# Reading a Binder Interface on ATP Synthase Subunit Delta

The target is ATP synthase subunit delta from a member of the Patescibacteria group; the sequence shown may be only one domain of it. In the enzyme, this subunit helps connect the catalytic head to the membrane-embedded part. The binder is a small designed protein of 64 residues. Structures and outcomes alike are computed, not measured: each reported effect rests on how a structure prediction model scores the interface. Whether any of these designs really binds is unknown.

Target sequence: MKIASKQYAESLYQAVQNKNDSRIKDAIKIFFQILVQNNDLSKADEIINEFVKIWNKENGIIEAGVESAKTLDNNIIKLLNNYIIKLSGAKTVILNQKINKDILGGVIIKYGDKILDGSLRMRLGELRRSLVI

Starting binder sequence: QNEKVKRNRRARRLARRLLLLPGLYEKLKKRAEEEGEDMTEEEFMKKLFKKFDEEVEEEEEEEQ

Modelled complex:
């Protein structure tokens, strides 16, 4: 029997719904036994990735990567968070910051299948346009 | 809302707990082979899950 990683992930998602932490731990153990029995342990990383995708979709959560040459201050992080919420329609955004010194300036934002170059440049452009009458 | 943040934290905890098991499985499998241990799959899984429970308890203590 061949089971795709997405099918495993959906099954795990259903198995942990409406359970306390103790029952969730037991569900994880049973799920692991099934992976071993089916000789699918090598799929574990893919299954976890698919599980997180299902969880985020069902809960209105989007994960976004932010790359910048320097650590961003909290004010810029708040602006980026609100900007991505506006663009994506998500209820919640999780920003994952990464320093990339090869960037000459600004930020690169990645969420879903989208890449946005120059978020700081884009934010400054928005501010300039809001001030021009 | 706070509910969505709590659910996201639960997903991350679940993913971390799942990631523990493949590593523990391989580590214990190698040790058993090196020591020449001859145990049933049931005995091995019991030992594995004991180690898993210990790792989870340590994480919970550190999170306080």
């Amino acid at each position: 029997m061949k089971i795709a990683s997405k099918q495993y992930a959906e099954s795990l998602y259903q198995a942990v719904q409406n359970k306390n932490d103790s029952r969730i731990k037991d569900a994880i153990k049973i799920f692991f036994q099934i992976l071993v029995q089916n000789n699918d342990l090598s799929k574990a990383d893919e299954i976890i990735n698919e599980f997180v995708k299902i969880w985020n979709k069902e809960n209105g959560i989007i994960e976004a990567g932010v790359e910048s040459a320097k650590t961003l201050d909290n004010n810029i992080i708040k602006l980026l968070n609100n900007y991505i919420i506006k663009l994506s329609g998500a209820k919640t955004v999780i920003l994952n910051q990464k320093i990339n010194k090869d960037i000459l300036g600004g930020v690169i934002i990645k969420y879903g299948d989208k890449i946005l170059d120059g978020s700081l440049r884009m934010r400054l452009g928005e501010l300039r346009r809001s001030l021009v009458i | 809302q706070n509910e969505k943040v709590k659910r996201n934290r639960r997903a991350r905890r679940l993913a971390r707990r799942l990631l523990l098991l493949p590593g523990l499985y391989e580590k214990l499998k190698k040790r058993a082979e090196e020591e020449g241990e001859d145990m049933t799959e049931e005995e091995f899984m019991k030992k594995l899950f004991k180690k898993f429970d210990e790792e989870v308890e340590e994480e919970e203590e550190e999170e306080q």

## The site and the starting design

The site is built mainly from target helices. Leu12, Ile24, Ile28, Phe31, Phe32, Leu41, Ile48, Phe51 and Trp55 give it a broad nonpolar surface, with Lys25 and Lys29 adding positive charge and Asp21 negative charge. At one edge, strands contribute Ile61, Glu63, Thr92 and Ile94, and a loop contributes Lys91.

The starting binder meets this surface with two helices. In helix 1, Leu14, Leu18, Leu19, Leu21, Pro22 and Tyr25 lie against the nonpolar surface, Ala11 touches target Trp55, and Asn8 reaches target Ile61. Lys4 sits near target Lys91, a pairing of like charges. In helix 2, Met45, Leu48, Phe49, Phe52 and Val56 make further contacts, and Asp53 forms a salt bridge with target Lys29.

Each candidate below changes the best design so far. A substitution is carried forward only when its candidate ranks better. Try guessing each outcome from the heading before reading on.

## p.Lys4Glu/p.Arg7Gln

Computed p.Lys4Glu/p.Arg7Gln vs. the starting design: positive for binding, by a plain margin. Both substitutions are carried forward. Binder Lys4 had been close to target Lys91, like charge facing like charge; Glu4 instead rests against target Ile61 and Thr92. Arg7 had no steady partner, whereas Gln7 contacts target Asn59 and its backbone hydrogen-bonds to Trp55. Removing the charge clash is a plausible reason for the gain, but the two changes came together, so neither can be given the credit here.

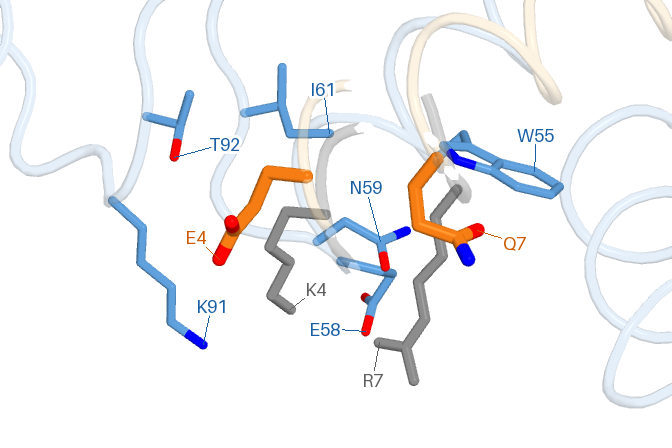
Close-up of p.Lys4Glu/p.Arg7Gln with target Trp55, Glu58, Asn59, Ile61, Lys91 and Thr92; the old side chains are gray, the new ones orange and the target's residues blue. Only one of the repeated predictions is pictured each time, with dashes for its possible hydrogen bonds; the text counts only contacts that most of the models share.

## p.Leu21Gly

The likely effect of p.Leu21Gly is that binding gets much weaker, so Leu21 stays. In the best design so far, this helix 1 leucine lies against target Phe32. Glycine has no side chain with which to replace that nonpolar contact, which probably contributes to the loss. The model does not place this variant reliably, so its new contacts cannot be read.

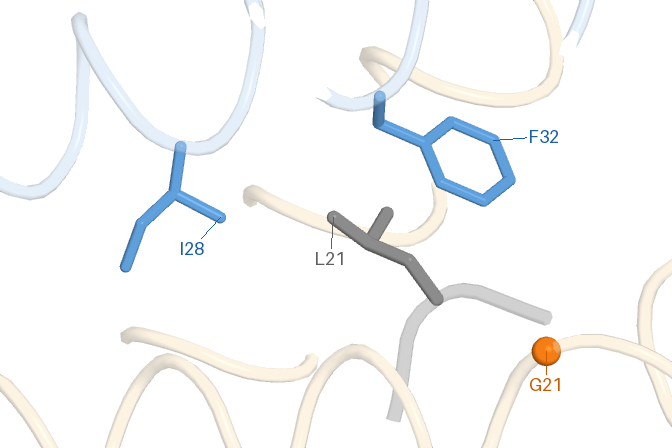
Close-up of p.Leu21Gly, with the variant laid onto the earlier design's pose, beside target Ile28 and Phe32.

## p.Asn8Tyr

p.Asn8Tyr is predicted to be favorable for binding, with a large gain, and becomes part of the best design so far. Binder Asn8 already touched target Ile61 and Ile94 and hydrogen-bonded to Asn56 and Glu63. Tyr8 gives up the bond to Asn56, but keeps the one to Glu63 and both isoleucine contacts, and it also packs against Glu63. A large aromatic ring that carries a hydroxyl plausibly suits this mixed patch. Elsewhere, binder Leu18 gains target Phe51 while Arg13 loses its salt bridge with Asp21.

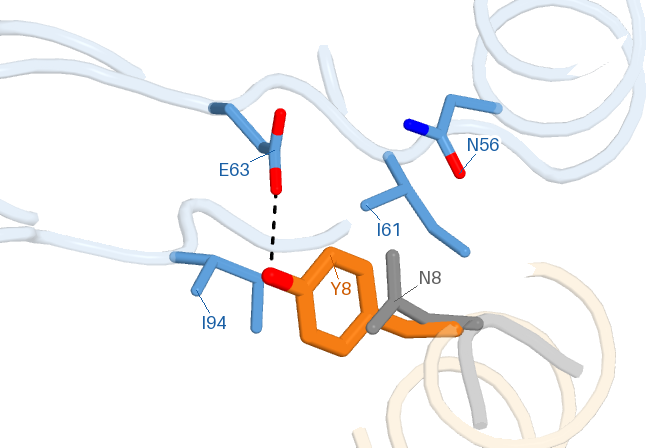
Close-up of p.Asn8Tyr with target Asn56, Ile61, Glu63 and Ile94.

## p.Ala11Met

Swapping in p.Ala11Met is expected to leave the candidate a weaker binder of the target, by a plain margin; Ala11 is kept. The small alanine, in the middle of helix 1, touches target Trp55. Methionine keeps that contact and adds Val52, yet its neighbors lose ground: Glu4 no longer packs on Ile61, Arg10 leaves Trp55 and Leu18 leaves Phe51. A likely reading is that the longer side chain is too bulky here and disturbs the contacts around it.

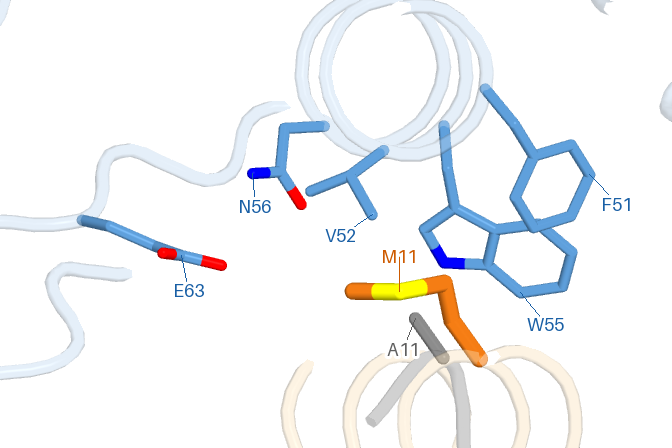
Close-up of p.Ala11Met with target Phe51, Val52, Trp55, Asn56 and Glu63.

## p.Phe52Leu

Predicted outcome of p.Phe52Leu: it strongly destabilizes the complex with the target, and Phe52 remains. This helix 2 phenylalanine lies across target Lys25, Ile28 and Lys29. Leucine is also nonpolar, but it is smaller and has no aromatic ring, and it holds none of those three contacts steadily. Losses spread to helix 1, where Leu18 leaves Ile28 and Phe51, and Pro22 leaves Leu41. Being nonpolar is apparently not enough at this position.

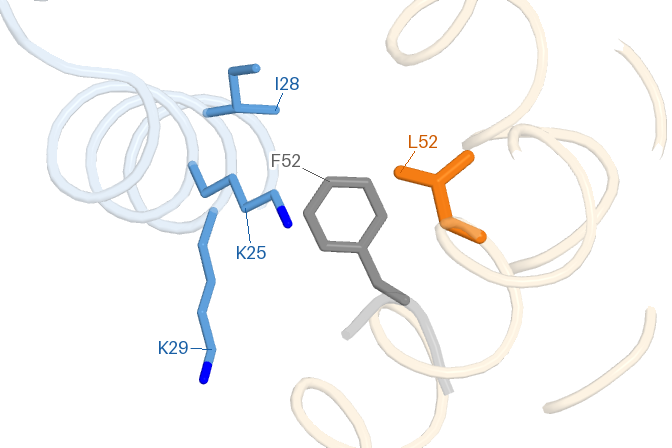
Close-up of p.Phe52Leu with target Lys25, Ile28 and Lys29.

## p.Val56Gln

Our model suggests that p.Val56Gln greatly hinders recognition of the target, so the valine stays. Val56, further along helix 2, packs against target Lys25. Gln56 has no steady target contact, and neighboring Phe52 loses Lys25 as well. Glutamine is polar and probably gains less than valine from being tucked against the nonpolar part of a lysine side chain.

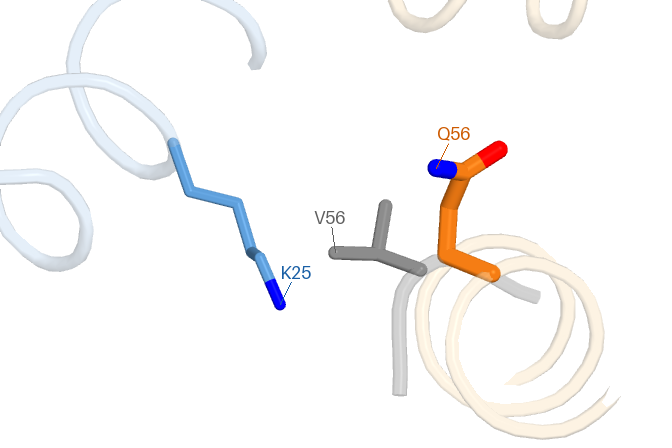
Close-up of p.Val56Gln with target Lys25.

## p.Ala15Arg/p.Leu21Ile

Computed p.Ala15Arg/p.Leu21Ile vs. the best design so far: strongly negative for binding, and neither change is kept. Ala15 had only a marginal contact with target Ile48 and Val52; Arg15 packs on Val52. Ile21 keeps Leu21's contact with Phe32 and adds Ile28. The damage appears at the far end of helix 1, where Glu4 loses Ile61 and Thr92, and Gln7 loses its backbone hydrogen bond to Trp55. This candidate cannot show which substitution is responsible.

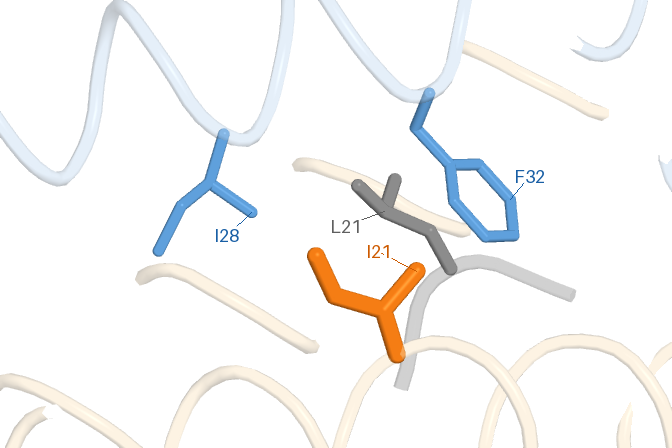
Close-up of p.Leu21Ile, one of the two substitutions, with target Ile28 and Phe32.

## p.Leu14Met

The likely effect of p.Leu14Met is that binding gets weaker, by a plain margin, and Leu14 stays. Leu14 packs on target Phe51 and Trp55. Met14 keeps both and adds Val16, Ile24 and Ile28, which looks like an improvement on paper. Against that, Arg10 loses Trp55, and Leu18 loses Leu12 and Phe51. The list of contacts does not settle why the balance is unfavorable.

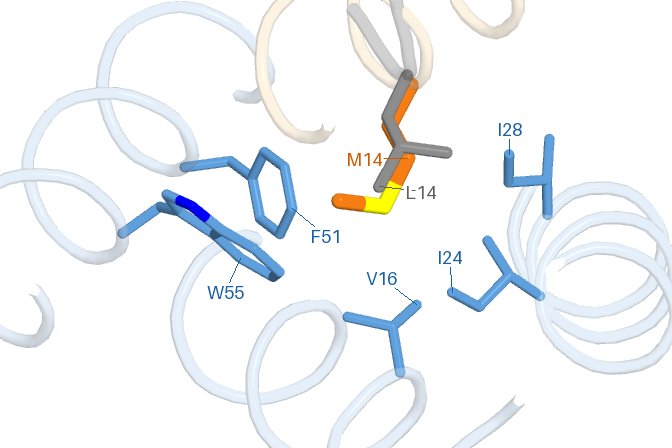
Close-up of p.Leu14Met with target Val16, Ile24, Ile28, Phe51 and Trp55.

## p.Gln7Glu/p.Glu26Tyr

p.Gln7Glu/p.Glu26Tyr is predicted to be neutral for binding, and the best design so far is left as it was. Glu7 reproduces Gln7's contacts: the backbone hydrogen bond to target Trp55 and the packing on Asn59. Tyr26 makes a firmer contact with target Leu41 than Glu26 did. That extra contact brings no visible benefit, though with two changes at once, small opposing effects could be hidden.

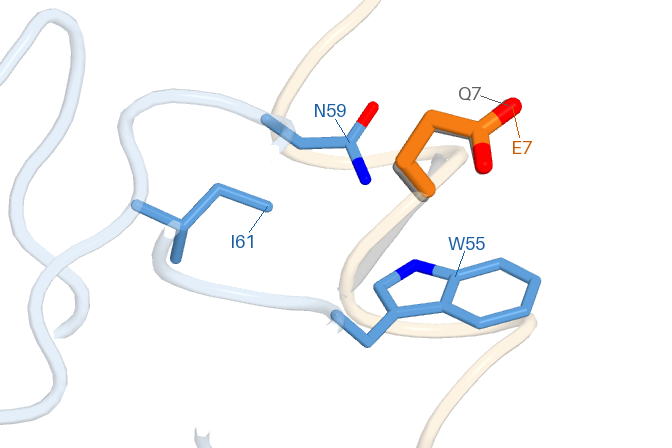
Close-up of p.Gln7Glu, one of the two substitutions, with target Trp55, Asn59 and Ile61.

## p.Phe49Asn

Swapping in p.Phe49Asn is expected to leave the candidate a much weaker binder of the target; Phe49 is retained. This helix 2 residue covers target Lys29, Phe32 and Gln33. Asn49 holds on to Lys29 only, and nearby Met45 also loses Phe32. Asparagine is small and polar, so it likely cannot replace a phenylalanine against target Phe32. A new salt bridge between binder Arg10 and target Asp21 does not make up the difference.

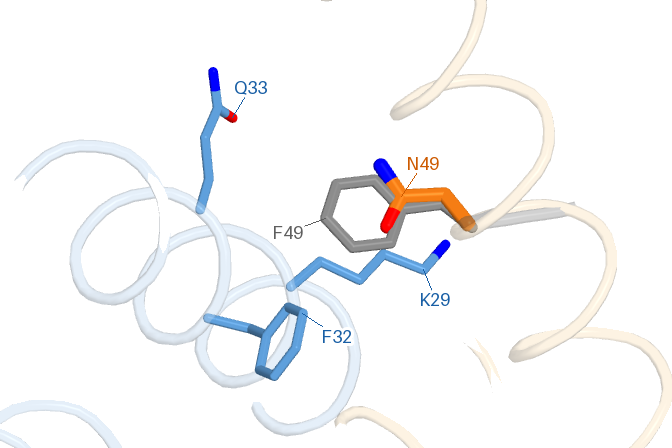
Close-up of p.Phe49Asn with target Lys29, Phe32 and Gln33.

## p.Glu4Lys

Predicted outcome of p.Glu4Lys: it strongly destabilizes the complex with the target, and Glu4 stays. This restores the starting residue at position 4 while leaving Gln7 and Tyr8 in place, so it tests that position alone. Glu4 packs on target Ile61, Lys91 and Thr92; Lys4 loses all three and only grazes Trp55 and Asn59. A positive charge probably fits poorly near target Lys91.

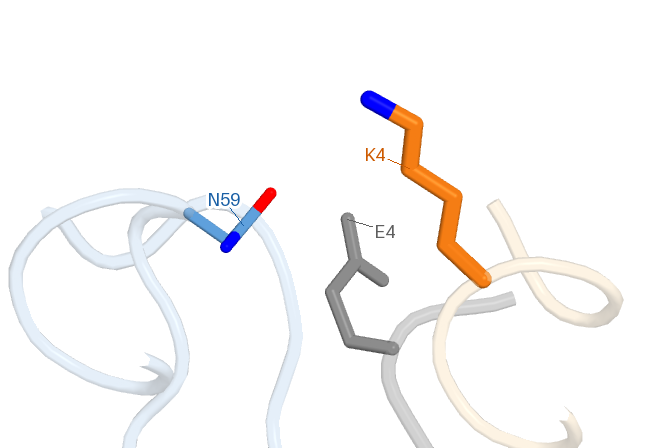
Close-up of p.Glu4Lys, with the old binder laid onto the new pose, beside target Asn59.

## p.Phe52Arg

Our model suggests that p.Phe52Arg greatly hinders recognition of the target, so Phe52 remains. The phenylalanine's partners are target Lys25, Ile28 and Lys29. Arginine would bring a positive charge toward two lysines, which likely repel it, and would remove the aromatic ring. The variant is not placed reliably, so no new contacts can be described.

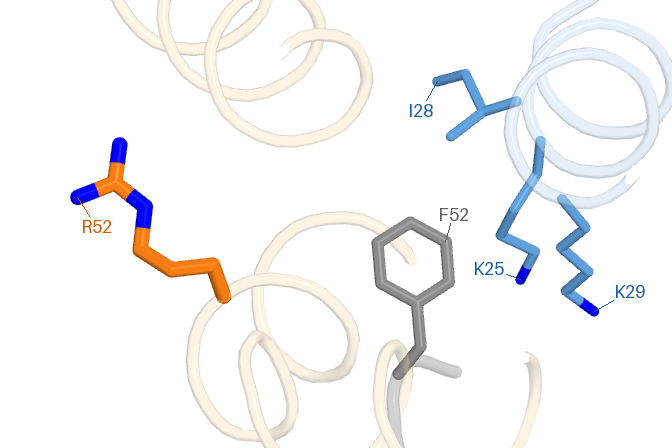
Close-up of p.Phe52Arg, with the variant laid onto the earlier design's pose, beside target Lys25, Ile28 and Lys29.

## p.Leu48Phe

Computed p.Leu48Phe vs. the best design so far: strongly negative for binding, and Leu48 is kept. Leucine and phenylalanine both pack on target Phe32 from helix 2, so the direct contact survives. Around it, Pro22 loses Phe32, and Phe52 loses Lys25 and Lys29. The larger ring probably crowds its neighbors.

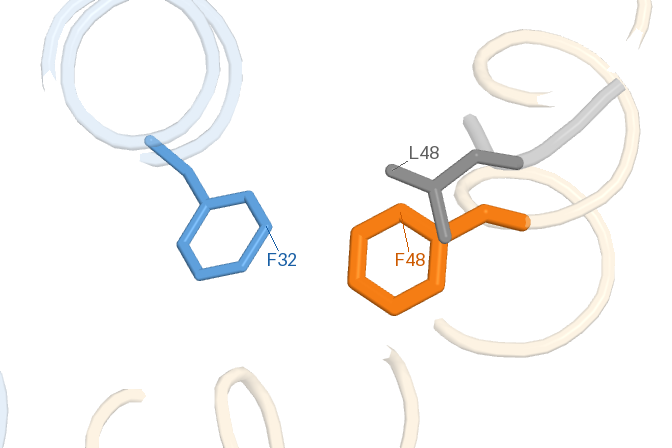
Close-up of p.Leu48Phe with target Phe32.

## p.Gln7Pro

The likely effect of p.Gln7Pro is that binding gets weaker, by a plain margin; Gln7 stays. Pro7 still shows the backbone hydrogen bond to target Trp55 and the packing on Asn59. The change shows at Glu4, which stops packing on Ile61, Lys91 and Thr92 and keeps only a backbone hydrogen bond to Thr92. Proline tends to disturb helices, so a local shift in helix 1 is a reasonable inference.

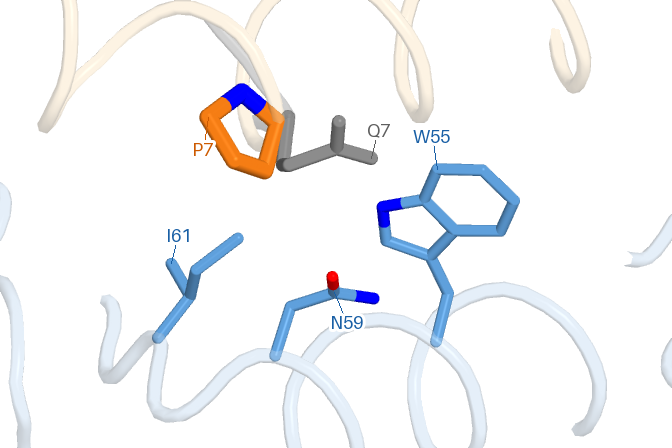
Close-up of p.Gln7Pro with target Trp55, Asn59 and Ile61.

## p.Tyr8His

p.Tyr8His is predicted to be unfavorable for binding, by a plain margin, and Tyr8 is kept. His8 still packs on target Ile61 and Ile94, but loses both the packing and the hydrogen bond with Glu63. Histidine is aromatic too, though smaller, and likely fills this patch less completely.

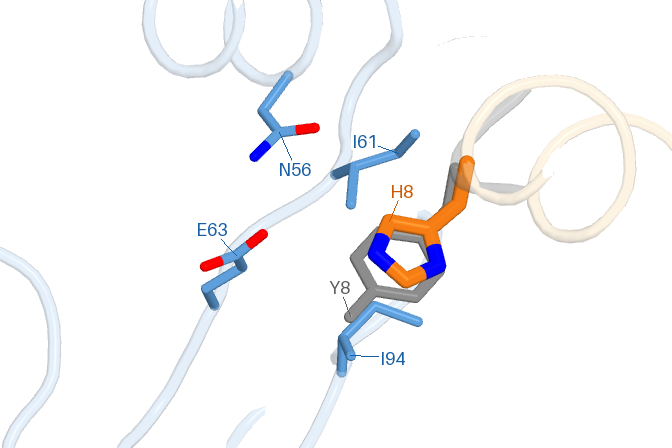
Close-up of p.Tyr8His with target Asn56, Ile61, Glu63 and Ile94.

## p.Leu14Ile

Swapping in p.Leu14Ile is expected to leave the candidate a stronger binder of the target, by a plain margin, and Ile14 is carried forward. Ile14 keeps target Phe51 and Trp55 and adds Val16, Ile24 and Ile28. Those are the same partners Met14 reached, so they cannot by themselves explain the gain; the fit of the side chain's shape may matter. Binder Arg10 and Arg13 also both form salt bridges with target Asp21, while Leu18 exchanges Leu12 and Phe51 for Phe31.

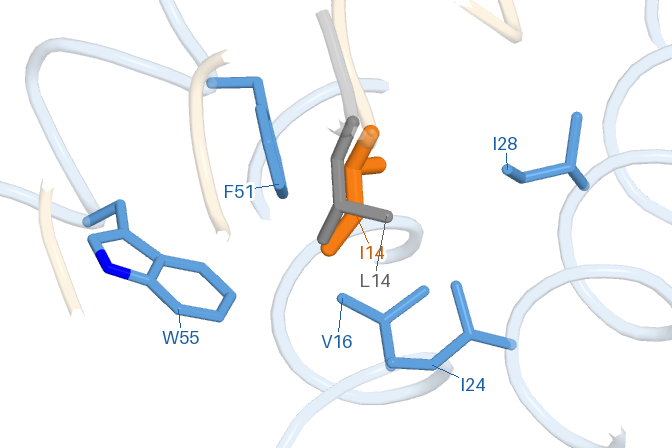
Close-up of p.Leu14Ile with target Val16, Ile24, Ile28, Phe51 and Trp55.

## p.Glu4Lys, now alongside Ile14

Predicted outcome of p.Glu4Lys: it destabilizes the complex with the target, by a plain margin, and Glu4 stays. In this background, Lys4 does find partners: its side chain hydrogen-bonds to the backbone of target Asn59, and it packs on Thr92. It still gives up Ile61 and Lys91. Its positive charge near Lys91 again offers a likely reason.

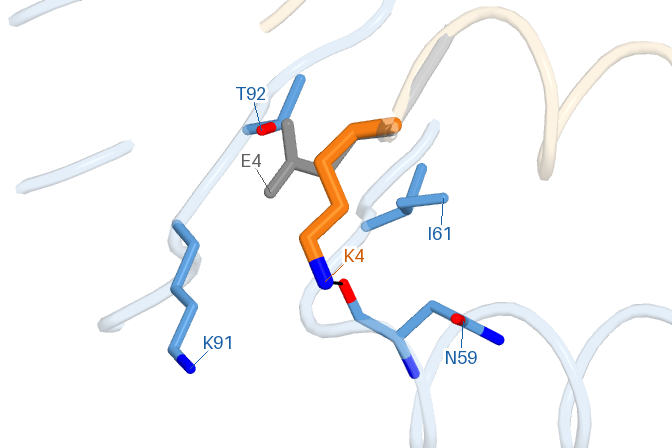
Close-up of p.Glu4Lys with target Asn59, Ile61, Lys91 and Thr92.

## p.Leu21Ile

Our model suggests that p.Leu21Ile greatly hinders recognition of the target, and Leu21 is retained. Ile21 still packs on target Phe32, so the direct contact does not explain the size of the loss. Nearby, Ile14 loses Val16 and Ile28, and Leu18 trades Phe31 for Leu12. The two side chains are equal in size but differ in shape, which may be what the neighbors respond to.

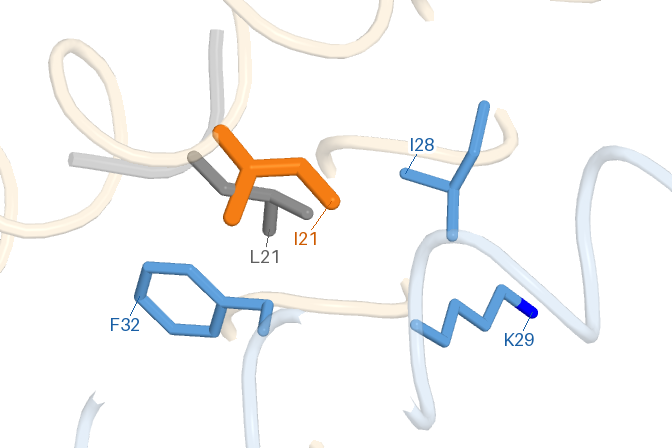
Close-up of p.Leu21Ile with target Ile28, Lys29 and Phe32.

## The best design overall

The best design overall carries p.Lys4Glu/p.Arg7Gln/p.Asn8Tyr/p.Leu14Ile, and is predicted to bind far better than the starting design, with a confidently modelled interface.

Final binder sequence: QNEEVKQYRRARRIARRLLLLPGLYEKLKKRAEEEGEDMTEEEFMKKLFKKFDEEVEEEEEEEQ

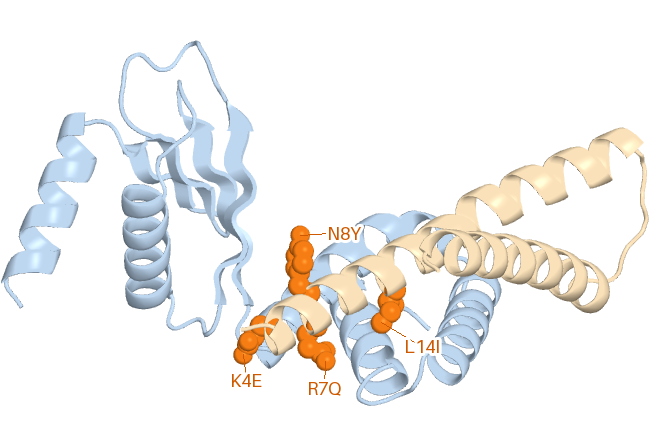
The whole final complex, with the target pale blue, the binder pale orange and the side chains that differ from the start shown as orange spheres.

## What this target wants from a binder

The predictions favor a helix 1 that begins with negative charge and continues with carefully shaped nonpolar residues. Near target Lys91, position 4 should be glutamate; lysine is disfavored both times it returns. Position 8 calls for a large aromatic residue that can also hydrogen-bond to target Glu63: tyrosine outranks both asparagine and histidine. Position 7 is less clear. Glutamine arrived together with Glu4, and glutamate was tried only alongside another change, but proline is best avoided.

Deeper in the site, side-chain shape seems to count as much as greasiness. Position 11 favors small alanine over methionine, position 14 favors isoleucine over leucine or methionine, and position 21 favors leucine over isoleucine or glycine. Arginine at position 15 remains unresolved, since it was tested only together with Ile21.

On helix 2, the predictions favor phenylalanine at 49 and 52, leucine at 48 and valine at 56. Avoid polar replacements at 49 and 56, a positive charge at 52 beside target Lys25 and Lys29, and extra bulk at 48. In the final model, binder Asp53 pairs with those two lysines, while Arg10 and Arg13 pair with target Asp21. These pairings suit the charges, but no substitution tested them directly. The wider lesson is to judge a substitution by what its neighbors keep, as well as by the contacts it gains.